Minibinder variants against a glutathione transferase domain

The target was the GST C-terminal domain of probable glutathione transferase omega-2 from Caenorhabditis briggsae.

Target sequence: DPYEKVQQKLLLERLAAVAPAFYAAAQAANNPEGRDEKYAALVKAFEDAEKLLTGDFFSGKAKPGFADYLIFPNYQRVFWLSHILPNSPFSSESFPGPNFPKLAKWYRTLDSIPEVAAASQPTEMGVGF

Starting binder sequence: NPFAFFVKQQLDFLKIIVKHFGIKDPEIERLIRRIEKIYEKAGKNFDLSEDDFNEAESLVEKLTKLILKKYRALN

The two are predicted to dock like this:
């Protein structure tokens, strides 16, 4: 119990990197200086998350848990807006791309849950793919 | 105004967590309602002032921490 609480805290800290990394990449997208560095950081956040996803869910169980629901919109945001990044490192056809098969399955699984799908209704900004 | 939408979306997912894990807390309910009032003023286009956006973002962060605290107390 105490061990699991510490592990969940560390997991959430590691998974939190994607949101600021995407923000930095989006801010740098129209300013070529340092853009490649910001893109690399965003890709690294996905690489770390892919490694941390050892089963079907970040919960480590057969059902999504707290971490899965908490971080999902941060990853969905990247899917919706990564196509506006010049030379985007992510695929618009197979989010987030061939290098992240576990995260791709994870995303599709959560997106299929009715209450997640309802909360994920696209805006004008989110329907561009 | 994609950032205002993303903060609102984060709130919606926090509400899913609250419902899904049976988290009951008057402070959580109060925070949710306070954020919802900010977005009611903004209307369908999410036209938040800078001050309202910063407040909503801060409140969502506070709400996230409180929900996590209550979730851990249940498990």
């Amino acid at each position: 119990d105490p061990y699991e609480k510490v592990q969940q805290k560390l997991l959430l800290e590691r998974l939190a990197a994607v949101a600021p990394a995407f923000y930095a990449a989006a801010q740098a997208a129209n300013n070529p200086e340092g853009r490649d560095e910001k893109y690399a950081a965003l890709v690294k956040a996905f690489e770390d998350a892919e490694k941390l996803l050892t089963g079907d869910f970040f919960s480590g169980k057969a059902k999504p848990g707290f971490a899965d629901y908490l971080i999902f919109p941060n990853y969905q945001r990247v899917f919706w807006l990564s196509h506006i990044l010049p030379n985007s490192p992510f695929s618009s056809e197979s989010f987030p791309g061939p290098n992240f098969p576990k995260l791709a399955k994870w995303y599709r699984t959560l997106d299929s849950i009715p209450e997640v799908a309802a909360a994920s209704q696209p805006t004008e900004m989110g329907v561009g793919f | 105004n994609p950032f205002a939408f993303f903060v609102k979306q984060q709130l919606d997912f926090l509400k899913i967590i609250v419902k899904h894990f049976g988290i009951k807390d008057p402070e959580i309910e109060r925070l949710i309602r306070r954020i919802e009032k900010i977005y009611e003023k903004a209307g369908k286009n999410f036209d938040l002032s800078e001050d309202d956006f910063n407040e909503a973002e801060s409140l969502v962060e506070k709400l996230t921490k409180l929900i996590l605290k209550k979730y851990r107390a249940l498990n």

All structures and binding outcomes described here were predicted by computation, not measured.

1. The first baseline, or best design so far, was the starting binder. The replacement p.Tyr71Met removed a helix 3 ring that rested against target Phe66. This candidate scored below the baseline. Methionine still reached Phe66, so an aromatic partner may have suited that ring better.

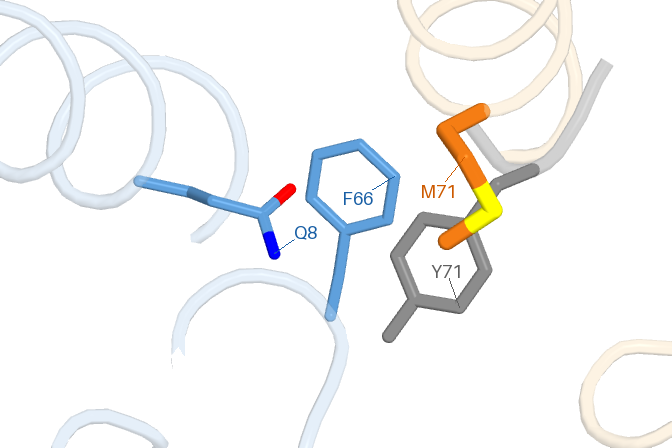
Binder p.Tyr71Met near target Gln8 and Phe66, with the old side chain gray, the new one orange and target residues blue. Only one of the repeated predictions is pictured each time, with dashes for its possible hydrogen bonds; the text counts only contacts that most of the models share.

2. In helix 1, p.Phe13His changed a residue nestled among target Phe72, Pro73, Val116 and Ala119. The result was about level with the baseline, which was retained. Histidine lost Val116 but hydrogen-bonded to target Ser120, perhaps an even trade.

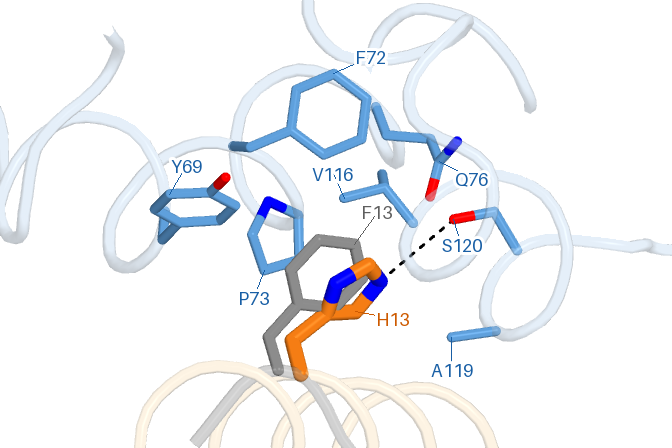
Binder p.Phe13His among target Phe72, Pro73, Val116 and Ser120.

3. Next came p.Phe5Ile, p.Phe6Gln, p.Phe13Trp and p.Tyr71Arg together. The old rings touched, respectively, target Trp80, Arg77 and Leu81, the Pro73 patch, and Phe66. The candidate scored far below the baseline. It could not be placed reliably on the target, leaving no contacts to interpret.

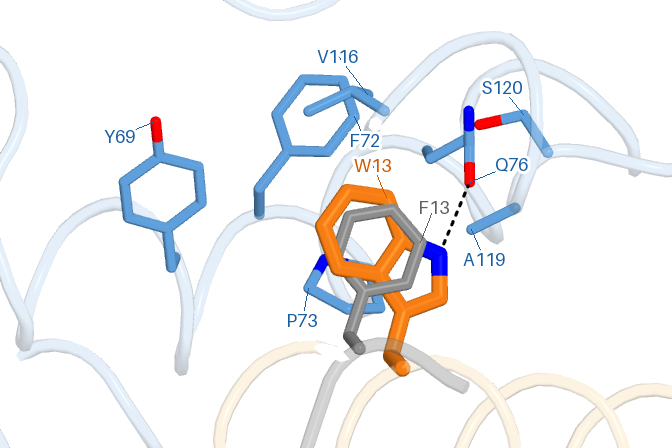
Binder p.Phe13Trp with target Phe72, Pro73 and Val116.

4. The replacement p.Ile17Trp enlarged a helix 1 residue lying against target Phe66, Tyr69 and Leu70. Its score fell far below the baseline. No dependable binding arrangement emerged; the indole was plausibly too large for the space.

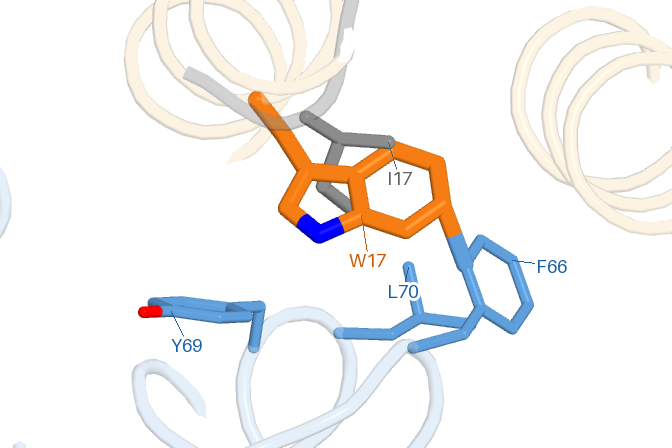
Binder p.Ile17Trp with target Phe66, Tyr69 and Leu70.

5. This candidate combined p.Phe5Asn, p.Gln9Met, p.Tyr71Arg and p.Arg72Asn. Binder Gln9 had touched target Pro73 and hydrogen-bonded to Gln76, while the others met target Trp80, Phe66 and Lys9, respectively. It scored far below the baseline. The binder shifted: its Asn5 met target Met125, and its Met9 only grazed target Gln76 and Trp80. Lost aromatic packing and hydrogen bonding may both have contributed.

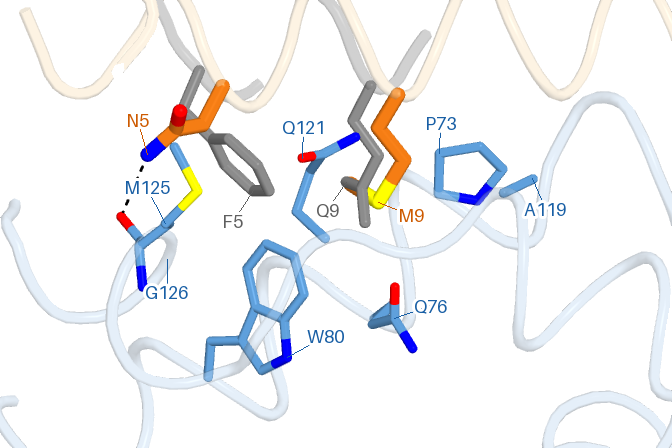
Binder p.Gln9Met and p.Phe5Asn near target Gln76, Trp80 and Met125.

6. In helix 3, p.Arg72Phe replaced an arginine that leaned on target Lys9. The candidate scored above the baseline and took its place. The new ring contacted target Lys5, Gln8, Lys9, Leu12 and Phe66. Exchanging a positive charge beside lysines for a nonpolar surface probably helped.

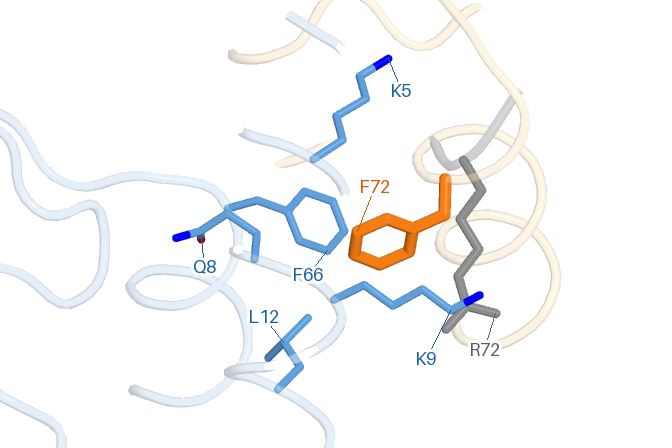
Binder p.Arg72Phe near target Lys5, Lys9, Leu12 and Phe66, with the old binder overlaid on the new pose.

7. The loop replacement p.Lys44Gly removed a side chain that only brushed target Met125. The score was essentially unchanged, and lysine stayed. Glycine made similarly faint contact with target Glu124, suggesting a peripheral position.

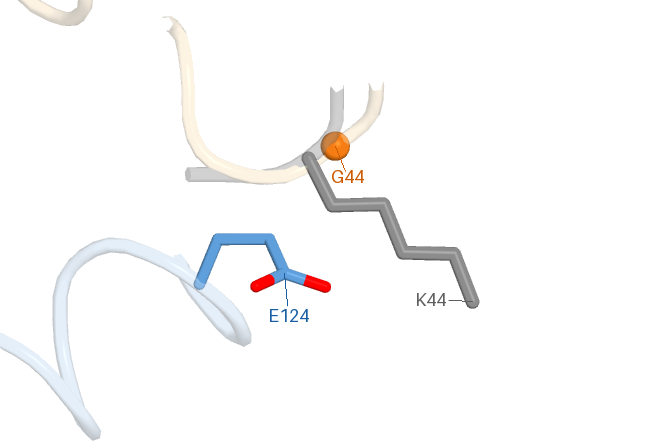
Binder p.Lys44Gly near target Glu124.

8. With p.Gln10Asp, an acid replaced a helix 1 amide that hydrogen-bonded to target Arg77. This scored above the baseline and was carried forward alongside binder Phe72. Aspartate formed a salt bridge with Arg77, and binder Gln9 gained a hydrogen bond to the same arginine. Charge pairing was the likely benefit.

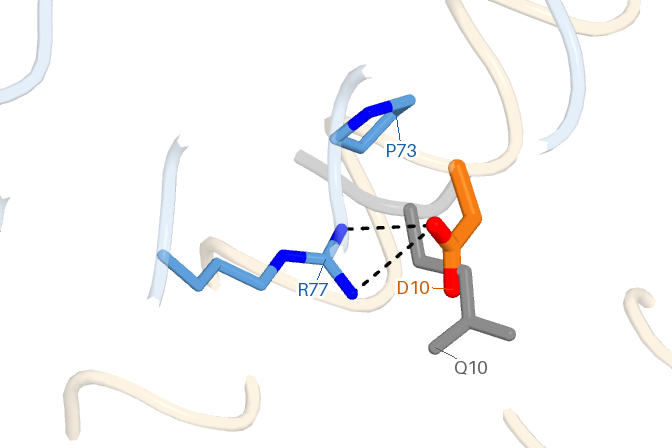
Binder p.Gln10Asp beside target Pro73 and Arg77.

9. The replacement p.Phe6Tyr added a hydroxyl to a helix 1 ring touching target Arg77, Trp80, Leu81 and Phe129. The score came in below the baseline. Tyrosine hydrogen-bonded to the backbone of target Gly126 and met Phe22 and Tyr23, but left Trp80, Leu81 and Phe129. The new bond apparently did not repay the lost packing.

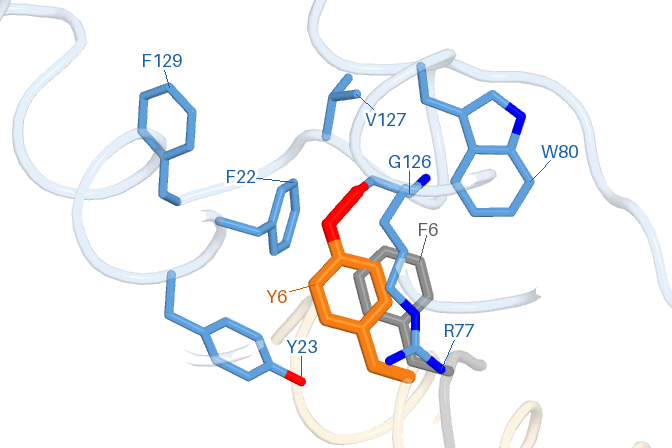
Binder p.Phe6Tyr among target Tyr23, Arg77, Trp80 and Gly126.

10. Here p.Phe13Trp appeared alone, where phenylalanine contacted target Tyr69, Phe72, Pro73, Val116 and Ala119. It scored far below the baseline. Tryptophan hydrogen-bonded to the Tyr69 backbone but lost Ala119, and binder Phe5, Phe6 and Gln9 also lost contacts. The larger ring probably disturbed the seating of helix 1.

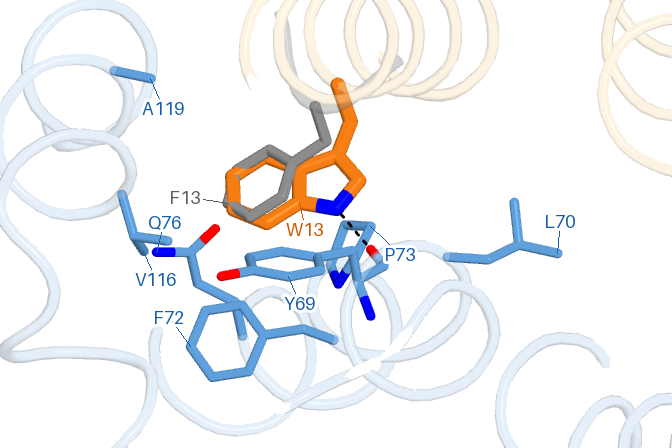
Binder p.Phe13Trp among target Tyr69, Pro73 and Ala119.

11. Also tried alone, p.Gln9Met removed a helix 1 amide that hydrogen-bonded to target Gln76 and Arg77 and touched Pro73 and Trp80. The candidate ended below the baseline. Methionine lay against target Pro73 and Ser120 without those bonds, suggesting that this site needed polar chemistry as well as bulk.

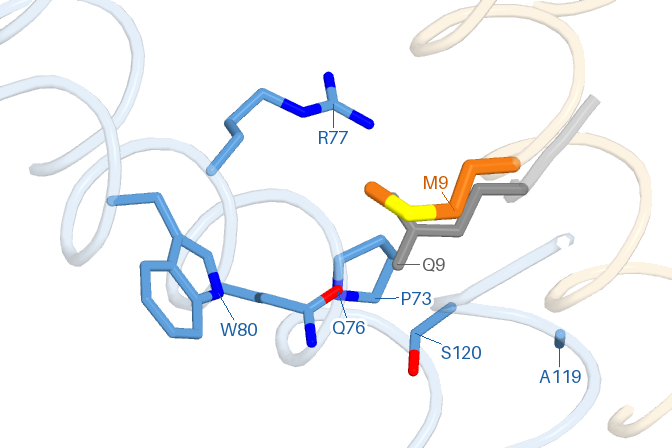
Binder p.Gln9Met near target Pro73, Gln76, Arg77 and Ser120.

12. The next candidate carried p.Phe6Trp, p.Lys44Phe, p.Leu68Phe and p.Asn75Asp. Binder Phe6 had occupied the patch around target Trp80, Leu68 had touched target Phe66, and the two loop residues had made only glancing contacts. Together they scored far below the baseline. Binder Phe68 added target Leu12, but neither Trp6 nor Phe5 of the binder now met Trp80. Disruption there may have mattered, though no replacement was isolated.

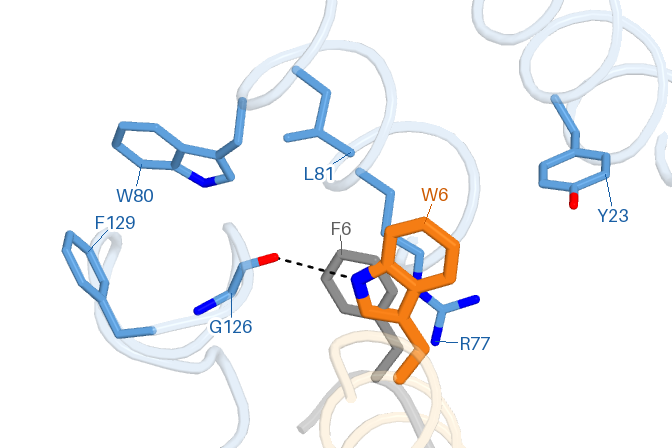
Binder p.Phe6Trp near target Arg77, Trp80, Leu81 and Gly126.

13. Helix 1 then received p.Phe6Trp, p.Gln9Glu, p.Phe13Val and p.Ile16Arg. The old residues spanned the target from Leu81 past Gln76 and Pro73 to Tyr69, Glu115 and Val116. The score dropped far below the baseline. Without a trustworthy model of the complex, contacts could not explain the loss.

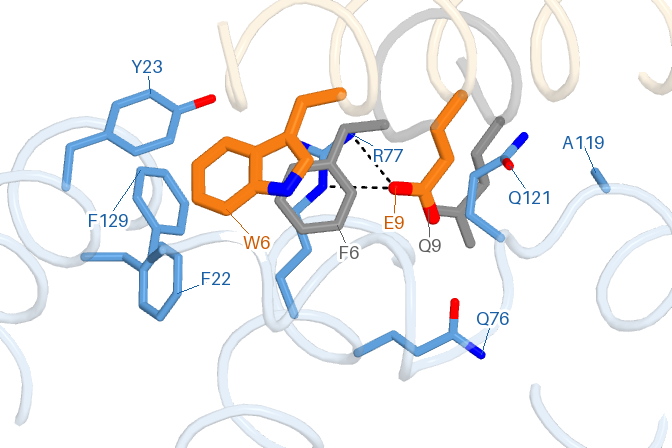
Binder p.Gln9Glu and p.Phe6Trp with target Tyr23, Gln76 and Arg77.

14. Another combination joined p.Pro2Arg, p.Phe3Tyr, p.Ile17Tyr and p.Leu74Asn. On the target, the proline had skimmed Val127 and Phe129, the phenylalanine had met Tyr23, the isoleucine Phe66, Tyr69 and Leu70, and the leucine Gln8, Lys9 and Phe66. It scored below the baseline. Binder Arg2 reached target Phe129, but binder Tyr3 and Asn74 held no stable contacts, and Tyr17 exchanged target Leu70 for Gly65. Reduced nonpolar packing was a possible cause.

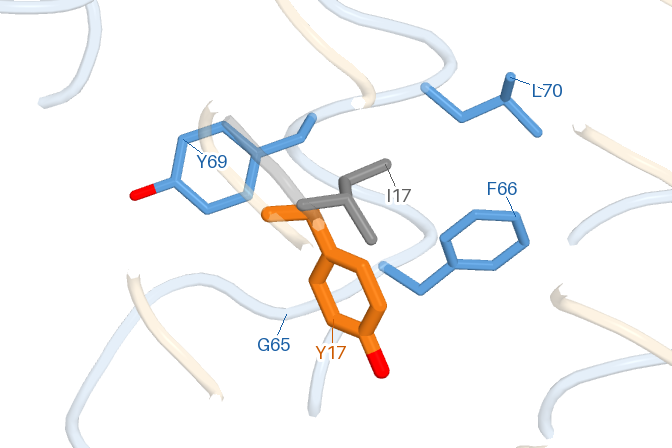
Binder p.Ile17Tyr beside target Gly65, Phe66, Tyr69 and Leu70.

15. The replacement p.Phe13Gly removed the side chain set among target Tyr69, Phe72, Pro73, Val116 and Ala119. Its score was far below the baseline, and the binder's placement became uncertain. Glycine probably left a cavity and may also have loosened the helix.

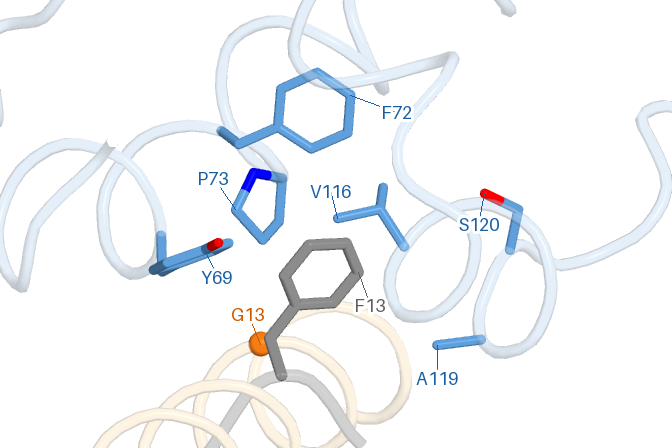
Binder p.Phe13Gly with target Phe72, Pro73, Val116 and Ala119.

16. This candidate brought together p.Phe13Ile, p.His20Lys, p.Leu68Ile and p.Phe72Leu. In the baseline, binder Phe13 filled the patch around target Pro73, His20 touched target Tyr69, and binder Leu68 and Phe72 met target Phe66. The set scored above the baseline and replaced it. Binder Lys20 kept Tyr69 and added a salt bridge to target Glu115, while Ile13 retained target Pro73, Val116 and Ala119. Binder Ile68 added target Leu70, and Leu72 touched target Lys5. A new charge pair with preserved nonpolar packing may explain the gain, but the credit belonged to the whole set.

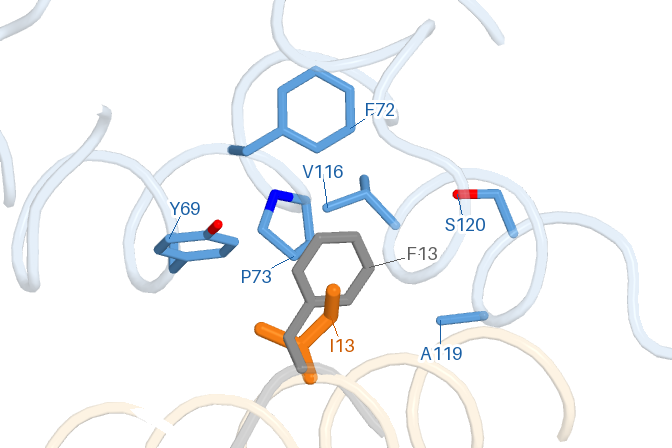
Binder p.Phe13Ile among target Pro73, Val116 and Ala119.

17. The replacements p.Phe5Met, p.Lys20Asn, p.Asn45Glu and p.Phe46Tyr followed. Binder Phe5 had touched target Trp80, Ser120, Pro122 and Met125, and Lys20 had paired with target Glu115. In the binder's loop, Asn45 had no lasting contact and Phe46 met target Met125. The candidate roughly tied with the baseline and was not kept. Binder Met5 left Trp80, Asn20 hydrogen-bonded to target Tyr69 and Glu115, and Tyr46 added target Pro122, so gains may have offset losses.

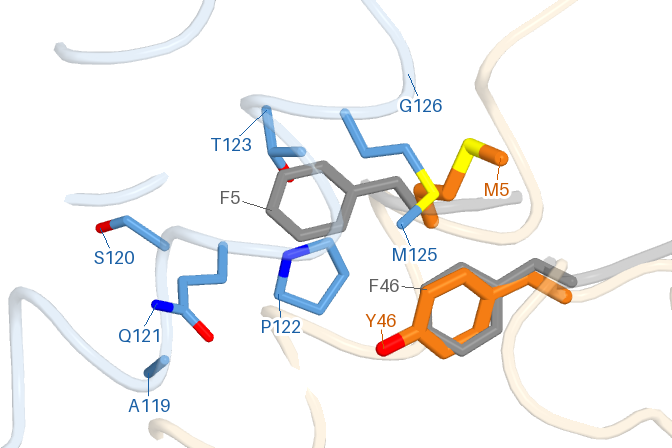
Binder p.Phe5Met and p.Phe46Tyr near target Pro122, Met125 and Gly126.

The best design overall was candidate 16, which scored far above the start and had a confidently predicted interface. Relative to the start, it carried p.Gln10Asp, p.Phe13Ile, p.His20Lys, p.Leu68Ile and p.Arg72Leu.

Final binder sequence: NPFAFFVKQDLDILKIIVKKFGIKDPEIERLIRRIEKIYEKAGKNFDLSEDDFNEAESLVEKLTKLIIKKYLALN

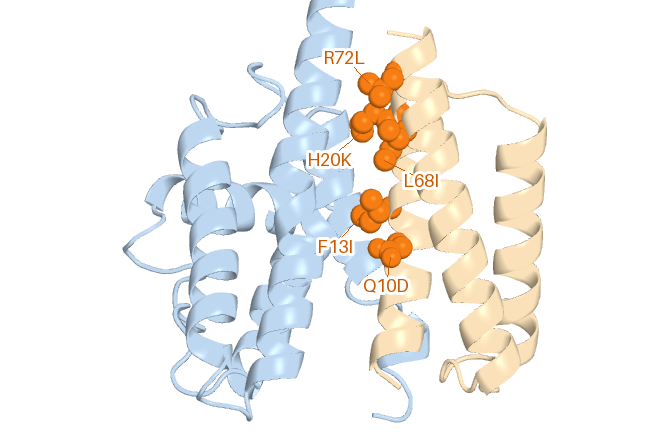
The final complex, with the target pale blue, the binder pale orange and side chains that differ from the start as orange spheres.

The predictions favored a binder whose helix 1 carried most of the interface on a closely fitted nonpolar face. Phenylalanines at binder positions 5 and 6 covered the region around target Trp80, a medium-sized side chain at 13 sat against target Pro73 and Ala119, and binder Ile16, Ile17 and Phe21 gathered around target Tyr69. On helix 3, the favored pattern was isoleucines at 67 and 68 and tyrosine at 71 against target Phe66, with a nonpolar residue at 72 near the target's lysines.

Polar residues were favored where they had partners: glutamine at binder position 9 for target Gln76 and Arg77, aspartate at 10 for Arg77, and, less certainly, lysine or another hydrogen-bond donor at 20 for target Glu115. The choices to avoid, by these predictions, were tryptophan at binder position 13 or 17, glycine at 13, tyrosine at 6, methionine at 9 or 71, and arginine at 72.